Antibody edits at a charged helical site on exo-beta-1,3-glucanase

The target is a GH17 family exo-beta-1,3-glucanase from Bacillota, possibly one domain of a larger protein.

Target sequence: MDGSNPNVLQMLVQGVIAAKEETQAANVQVDIGFGSVPDIGPKTVSHFWENLAELGGKVFVDSLDYVAHNFYVDVFEPPLSLKKIPASVEHLLRRFREVNLKTAGIPDSIPIRITENGWPTGKNPFTGQDRSYEHQSEVLETIIRTIYELRQELNITHYELFGLRDADSSKDDLFHQFGIMRDDYTPKPAFYTFQRLIQELGI

The binder is an antibody Fv with chains VH and VL, each numbered sequentially along the sequence shown.

Starting design: VH: EVQLVESGAEVKKPGSSVKVSCKASGGTFSNFSISWVRQAPGQGLEWMGRILHIRGIARYAQKFQGRVTITADESTSTAYMELSSLRSEDTAVYYCARPDYDSPDFLKYYWGQGTTVTVSS VL: QSALTQPASVSGSLGQSVTISCTGTSSDIGDSNLVSWYQQHPGKAPNLMIYDDDRLSGVSNRFSGSKSGNTASLTISGLQAEDEADYYCSSYKINSPGVFGGGTKLTVL

Backbone model:
Amino acid sequence: MDGSNPNVLQMLVQGVIAAKEETQAANVQVDIGFGSVPDIGPKTVSHFWENLAELGGKVFVDSLDYVAHNFYVDVFEPPLSLKKIPASVEHLLRRFREVNLKTAGIPDSIPIRITENGWPTGKNPFTGQDRSYEHQSEVLETIIRTIYELRQELNITHYELFGLRDADSSKDDLFHQFGIMRDDYTPKPAFYTFQRLIQELGI
Amino acid sequence: EVQLVESGAEVKKPGSSVKVSCKASGGTFSNFSISWVRQAPGQGLEWMGRILHIRGIARYAQKFQGRVTITADESTSTAYMELSSLRSEDTAVYYCARPDYDSPDFLKYYWGQGTTVTVSS
Amino acid sequence: QSALTQPASVSGSLGQSVTISCTGTSSDIGDSNLVSWYQQHPGKAPNLMIYDDDRLSGVSNRFSGSKSGNTASLTISGLQAEDEADYYCSSYKINSPGVFGGGTKLTVL
């Protein structure tokens, strides 16, 4: 969400408040939250969290049951070595909890839900580097185990992989091969790794 | 610019306790994750522990488990390290350190100036 | 404990190269572990120089890190007088304070 547009941000704030009021009035149990992305890199121009603090206030924060976060470690860059991935994940998620959410006045009692995370296979159209099926499996395992180790301190309660199946296994477009299965549902090695991690970690 | 200012030097007797403070200032963020490291004279660096202020969750190195307590006061942007049952071997310079969340170098820290604690009879 | 082992001291002449080793168990320094290097001048706090094989911004290209098996190495080429300091390796540990080596005093002759 682009925090530089005050009308968009006001709609978010009022939407969350109105949705929470409506669920209470209807006596339904639906969790209310909003999505977010990392505030990273030199091309980050958003003052989203500061502006949210100004526009939201106590009523907005009291309406929240969670904050959703979509993040990717090294998808748009040459791949990090596996040993660097845990530190990168920790840095991104601690910045989110300790800097961004704190800036917005959102307390640590409000959980984080990881609503998008993944690692694509195939040829990267920007760097030309090929990302193997076996490499995807190693990266995803490392990321998920790191999130698992951080979950108690950062109050992270959910993880949703992006995605189950390739949109098109034949396209070298950045977002078409994020699946842990090919577009015909043939498993990649990462499918079995994810299945094992679910059983081992209870996620 | 983030700055970490530690409390002044302390002289303590064996068996007592010391509590070192670390106040953060500067930038748009309060310090909310503080690590403590010490260095005895002529010795190497030792990590003592870390607090994630948001949940009051501290983790301690095994060597210091049971003797160290790390706390934080968000309202004053101050972290504290208390070491109990002091011995002469606890004579050291005690540093606080905070991650630089704005740095692309994801292991970079801001460091306090160090607090000398001397344990002598 | 899984202590990281460094030589107590190394020395080199101006303009030469030195290498400082850091050895540990596979759980501390193995292929999947991130090892960092700190420089500490007397009376100063430690200063992170290298994480794995990456130099921090502003760190001279005379400093390089490498790892083979359970040994990490810091190499300093073109030694200068200001390189005289203590050097520590550290093993990254998620959700923990991490582990430092015992330190190596570099003397520039």

The site on the target is mostly helical and rich in charge. One stretch runs from Lys83 to Lys102, another includes Thr146, Glu149, Leu150 and Glu153, and loop residues Ser81 and Asp108 complete it. Binder residues always carry VH or VL here, and residues without a chain label belong to the target. All structures and binding outcomes are computed rather than measured.

1. The first candidate carries VL D52E, in CDR-L2. VL Asp52 lies against target Lys83 and Lys84 and forms salt bridges with both. The variant is predicted to preserve affinity, so the starting design remains the best so far. The glutamate still rests on both lysines but bridges only to Lys83, and a few contacts shift elsewhere. This basic patch seems to accept either acid, with no benefit from extra reach.

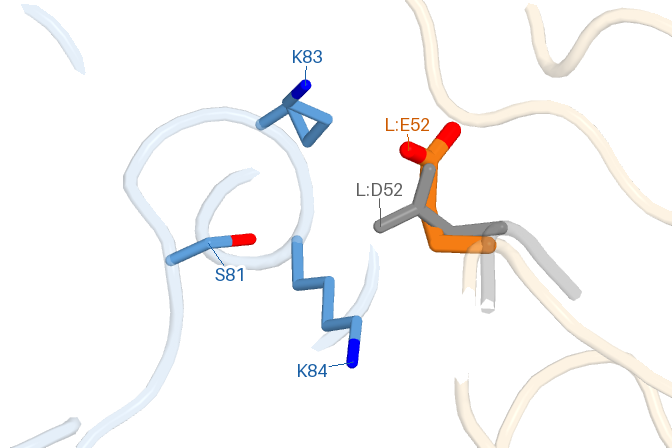
VL D52E beside target Ser81, Lys83 and Lys84, with the old side chain gray, the new one orange and target residues blue. These views use one predicted model apiece and draw its polar contacts as dashes; the description keeps to bonds found in a majority of the models.

2. VH D102G removes a side chain from CDR-H3, where the aspartate forms a salt bridge with Arg95. In the modelled complex this change is roughly affinity-neutral, and it is not kept. Glycine only grazes Arg95, while neighboring VH Tyr101 gains packing against that arginine and loses its hydrogen bond to Glu98. The salt bridge may be worth little, or the new packing may offset its loss.

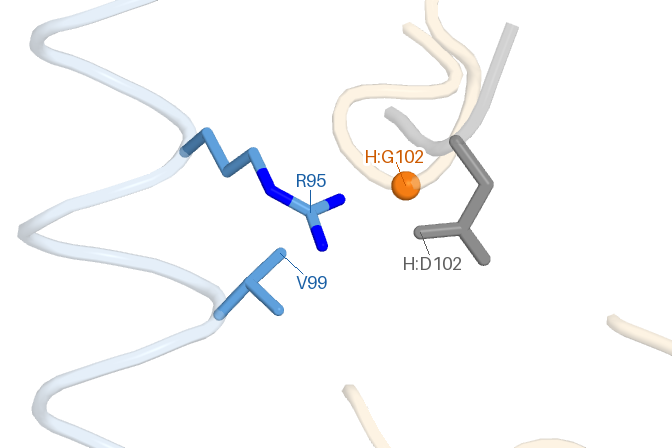
VH D102G with target Arg95 and Val99.

3. VH S33Q lengthens a CDR-H1 serine that makes marginal contact with Glu98. Predicted engagement of the target is essentially unchanged, and the serine stays. Glutamine reaches Arg94 and Glu98 only lightly, and CDR-H2 loses some packing against Glu98 and Asp108. The longer side chain apparently finds no firm partner.

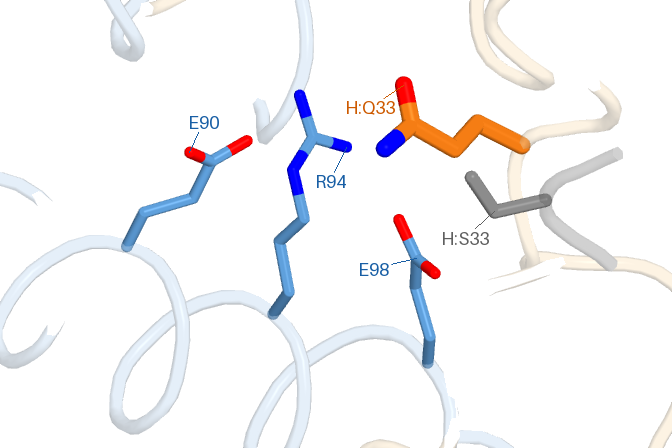
VH S33Q with target Glu90, Arg94 and Glu98.

4. VL L34W places a large aromatic ring in CDR-L1, where leucine skims Lys83, Lys84 and Ala87. The variant is predicted to lower affinity greatly. No reliable binding arrangement emerges, so its contacts cannot be read. One possibility is that tryptophan is too bulky for the space beside the helix.

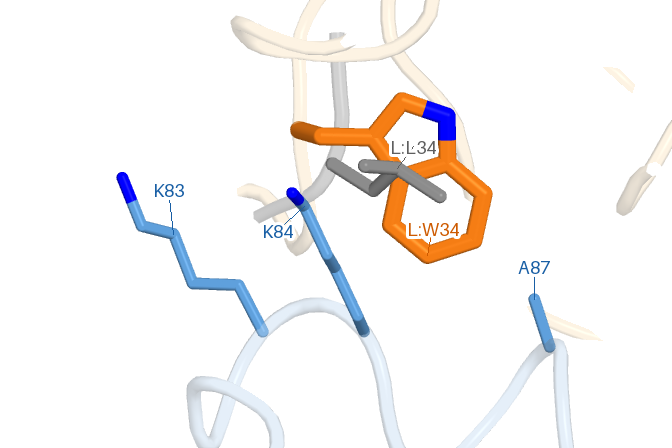
VL L34W with target Lys83, Lys84 and Ala87.

5. VL Y92R changes a CDR-L3 tyrosine that rests on Pro86 and Ala87 and hydrogen-bonds to Glu90. The computed effect is a large reduction in affinity, and the binder cannot be placed with confidence. Arginine could in principle pair with Glu90, but its flexible chain is probably a poor substitute for a ring lying against proline and alanine.

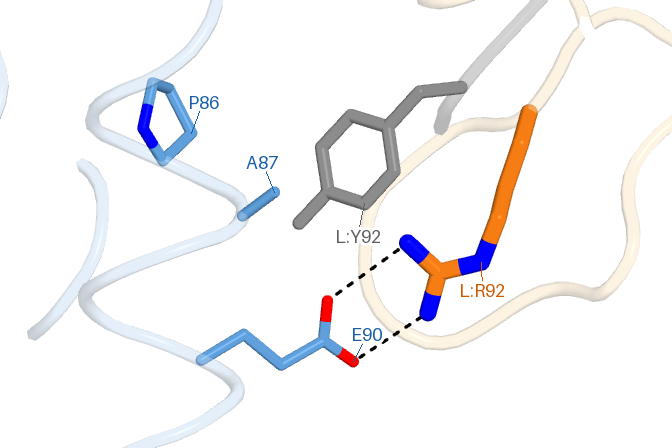
VL Y92R with target Pro86, Ala87 and Glu90.

6. VL L34D puts an acid in place of the leucine that lightly contacts Lys83, Lys84 and Ala87. Predicted engagement falls sharply, leaving no dependable model of the complex. Nearby lysines are evidently not enough to make an acid welcome. Since tryptophan also fares badly, this position may need a nonpolar side chain of moderate size, perhaps to support the binder's own loops.

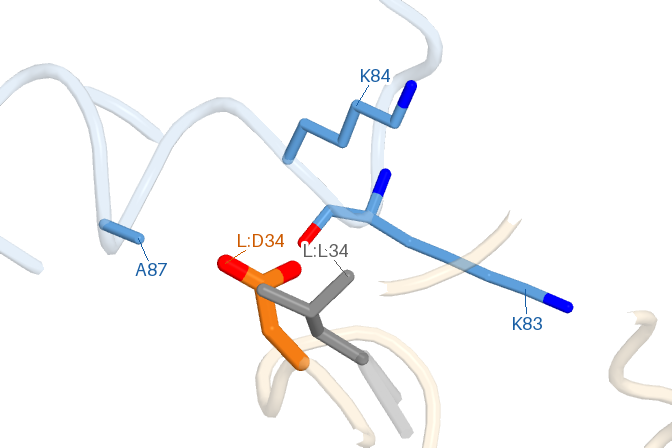
VL L34D with target Lys83, Lys84 and Ala87.

7. VL I94S makes a CDR-L3 residue small and polar. The isoleucine sits against Thr146, Glu149 and Leu150. The variant is expected to bind far more weakly, and its position on the target is uncertain. The likely cost is the loss of nonpolar contact around Leu150, which serine cannot supply.

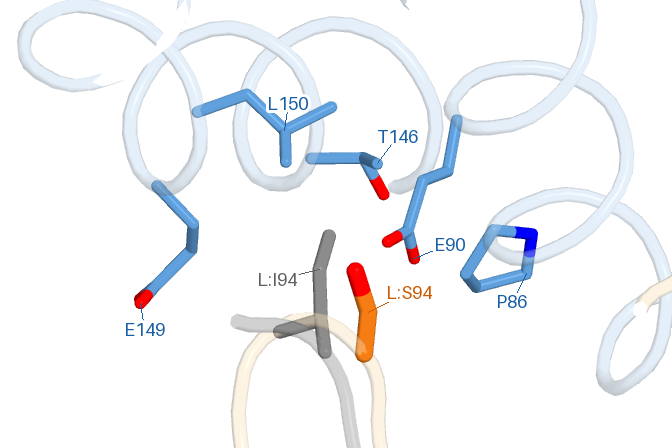
VL I94S with target Thr146, Glu149 and Leu150.

8. VL I94F replaces the same isoleucine, with its contacts to Thr146, Glu149 and Leu150, by a larger hydrophobic residue. This is modelled as an affinity-reducing change, though a less severe one than serine. Again there is no trustworthy bound structure. Hydrophobicity alone seems insufficient, and the compact, branched shape of isoleucine may matter too.

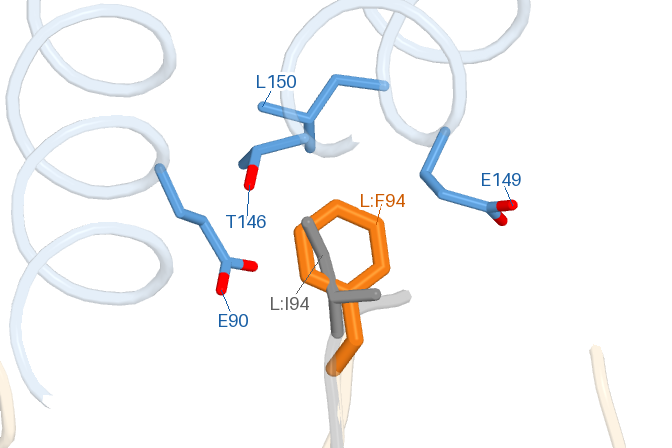
VL I94F with target Glu90, Thr146, Glu149 and Leu150.

9. VL N95L swaps a CDR-L3 amide for a nonpolar side chain of similar size. The asparagine hydrogen-bonds to Arg94 and to the backbone of Glu149. Predicted engagement strengthens, and this candidate becomes the best design so far, with its edit carried forward. Leucine gives up those bonds but packs against Glu90, Arg94, Leu150 and Glu153, while its backbone hydrogen-bonds to Glu90. Elsewhere, VH Arg50 is no longer close to the like-charged Arg94, VH Pro99 gains contact with Arg94, and VL Ile94 now packs only against Leu150. Long charged side chains have nonpolar stems, and together with Leu150 these probably form a patch that suits leucine.

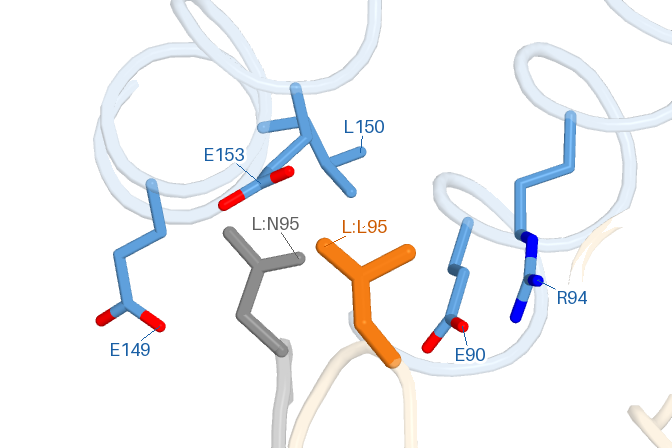
VL N95L with target Glu90, Arg94, Glu149, Leu150 and Glu153.

10. On this new background, VL I94H puts a polar ring where isoleucine touches Leu150. The variant is predicted to lower affinity greatly and yields no convincing complex. Serine, phenylalanine and histidine all fall short here, which suggests that both aliphatic character and shape count.

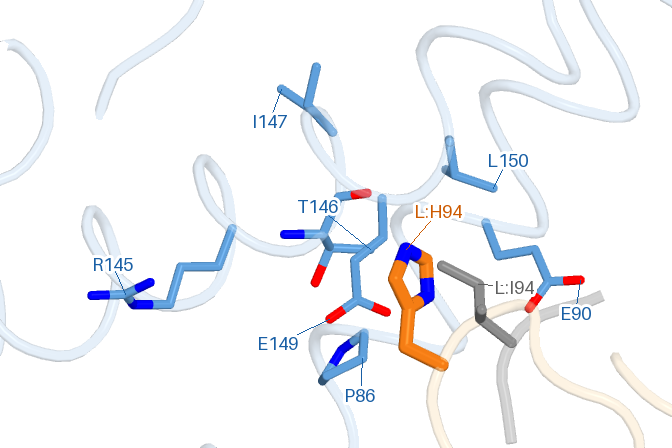
VL I94H laid onto the earlier design's pose, with target residues including Thr146, Glu149 and Leu150.

11. VH Y101E alters a central CDR-H3 residue. The tyrosine lies against Arg94, Arg95, Glu98 and Val99, hydrogen-bonds to Glu98, and makes a backbone hydrogen bond with His91. The modelled loss of affinity is large, and no binding arrangement is well supported. Glutamate might seem a match for the two arginines, but it removes a broad packing surface and would bring negative charge near Glu98. Either could explain the result.

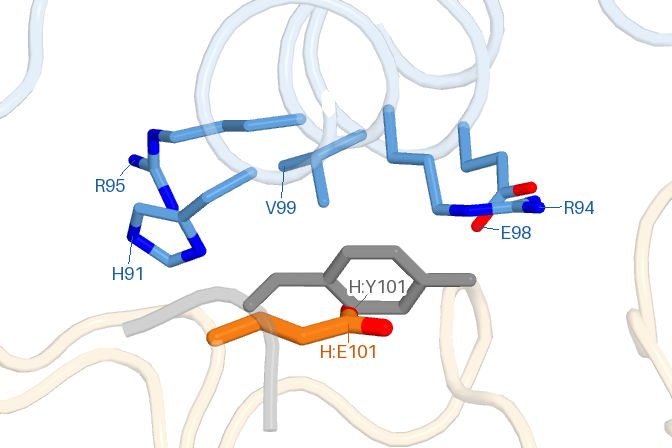
VH Y101E with target His91, Arg94, Arg95, Glu98 and Val99.

12. VH T28I changes a CDR-H1 threonine that has no consistent contact with the target. Computed engagement drops steeply relative to the best design so far. Isoleucine just brushes Val99 and Thr103, while VH Pro99 loses its contact with Arg94 and VL Tyr92 loses a hydrogen bond to the backbone of Pro86. These small shifts do not readily explain so large a drop.

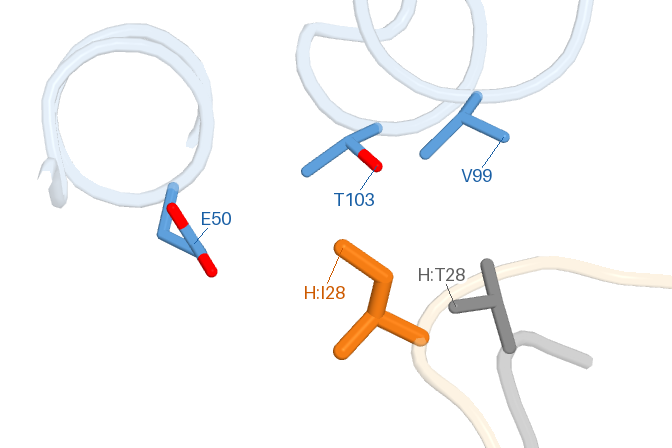
VH T28I with target Glu50, Val99 and Thr103.

13. VL Y92F removes only a hydroxyl group. In the best design so far, this tyrosine covers Pro86 and Ala87 and hydrogen-bonds to Glu90 and the Pro86 backbone. The variant is predicted to bind much more weakly, with no secure placement on the target. Because the ring is retained, the hydroxyl's hydrogen bonding is the likely loss. Taken with the arginine result, this suggests a need for a polar group held in place by the ring.

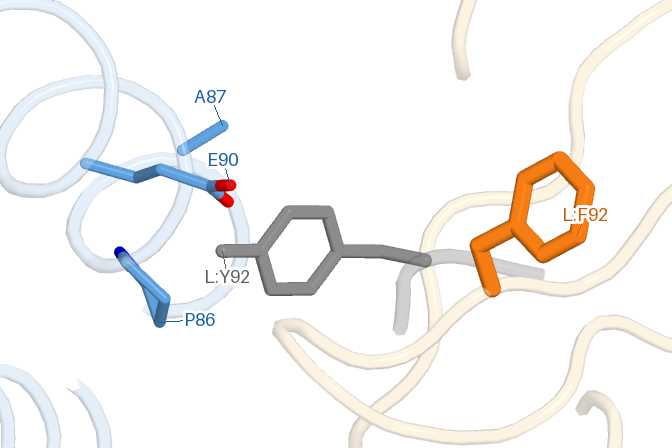
VL Y92F with target Pro86, Ala87 and Glu90.

14. VL Y51N shrinks a framework tyrosine that makes glancing contact with Lys84. In the computed complex this is an affinity-reducing change, and the tyrosine stays. Asparagine touches Lys84 just as lightly, but VH Arg50 again approaches Arg94, and hydrogen bonds from VH Arg55 to Asp108 and from VL Tyr92 to Pro86 disappear, despite some new packing elsewhere. The ring may help set how the whole binder sits.

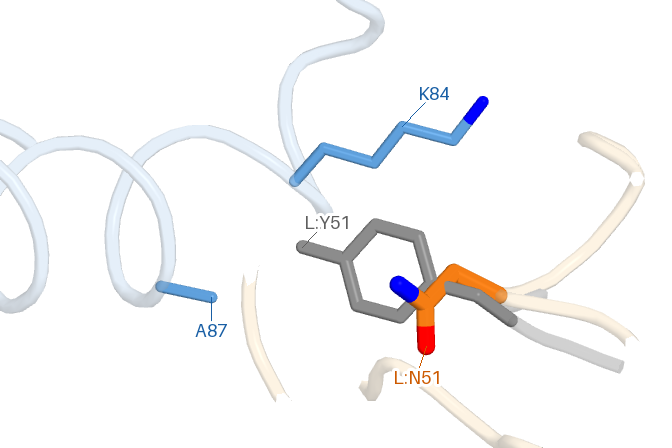
VL Y51N with target Lys84 and Ala87.

15. VH D105N neutralizes a CDR-H3 aspartate that makes no lasting contact with the target. Predicted engagement increases, and the edit is kept. Asparagine only skirts Ala87, Ser88 and His91, but VH Leu107 gains packing against Arg94 as VH Pro99 loses it, and VL Leu34 settles against Lys83. The benefit is probably indirect: removing the charge may let the loop seat better or reduce the cost of shedding water.

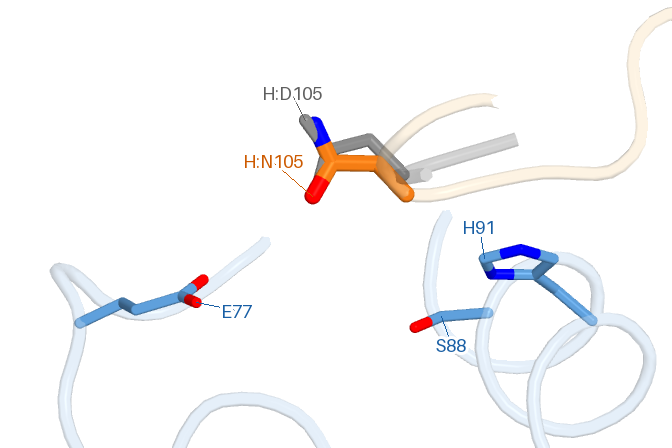
VH D105N with target Glu77, Ser88 and His91.

The best design overall combines VL N95L and VH D105N. It is predicted to bind far better than the starting design, and its interface is modelled with confidence.

Final design: VH: EVQLVESGAEVKKPGSSVKVSCKASGGTFSNFSISWVRQAPGQGLEWMGRILHIRGIARYAQKFQGRVTITADESTSTAYMELSSLRSEDTAVYYCARPDYDSPNFLKYYWGQGTTVTVSS VL: QSALTQPASVSGSLGQSVTISCTGTSSDIGDSNLVSWYQQHPGKAPNLMIYDDDRLSGVSNRFSGSKSGNTASLTISGLQAEDEADYYCSSYKILSPGVFGGGTKLTVL

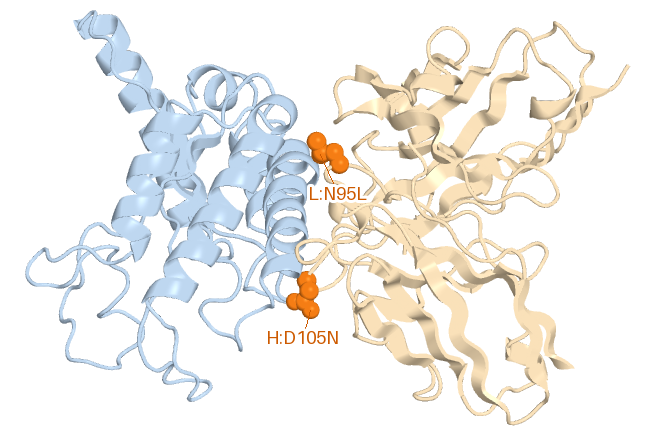
The whole final complex, with the target pale blue, the binder pale orange, and VL Leu95 and VH Asn105 as orange spheres.

Against this target, the predictions favor an interface built on CDR-L3 and CDR-H3. In CDR-L3 they favor tyrosine at VL 92, with its hydroxyl, against Pro86, Ala87 and Glu90; isoleucine at VL 94 against Leu150; and leucine at VL 95 among Arg94, Leu150 and Glu153. In CDR-H3 they favor the broad ring of VH Tyr101 across Arg94, Arg95, Glu98 and Val99, and a neutral amide over an acid at VH 105. Target Lys83 and Lys84 are met by the acids at VL 52 to 54, alongside VL Leu34 and VL Tyr51.

There is some latitude at VL 52, VH 33 and VH 102, although the edits tried there bring no predicted gain. The predictions argue against trading packing residues for charged ones merely because an opposite charge is near, against rings or small polar residues at VL 34 and VL 94, and against assuming that peripheral residues such as VH Thr28 and VL Tyr51 are free to change. Charged as this site is, the models favor well-fitted nonpolar contacts supported by precisely placed hydrogen bonds.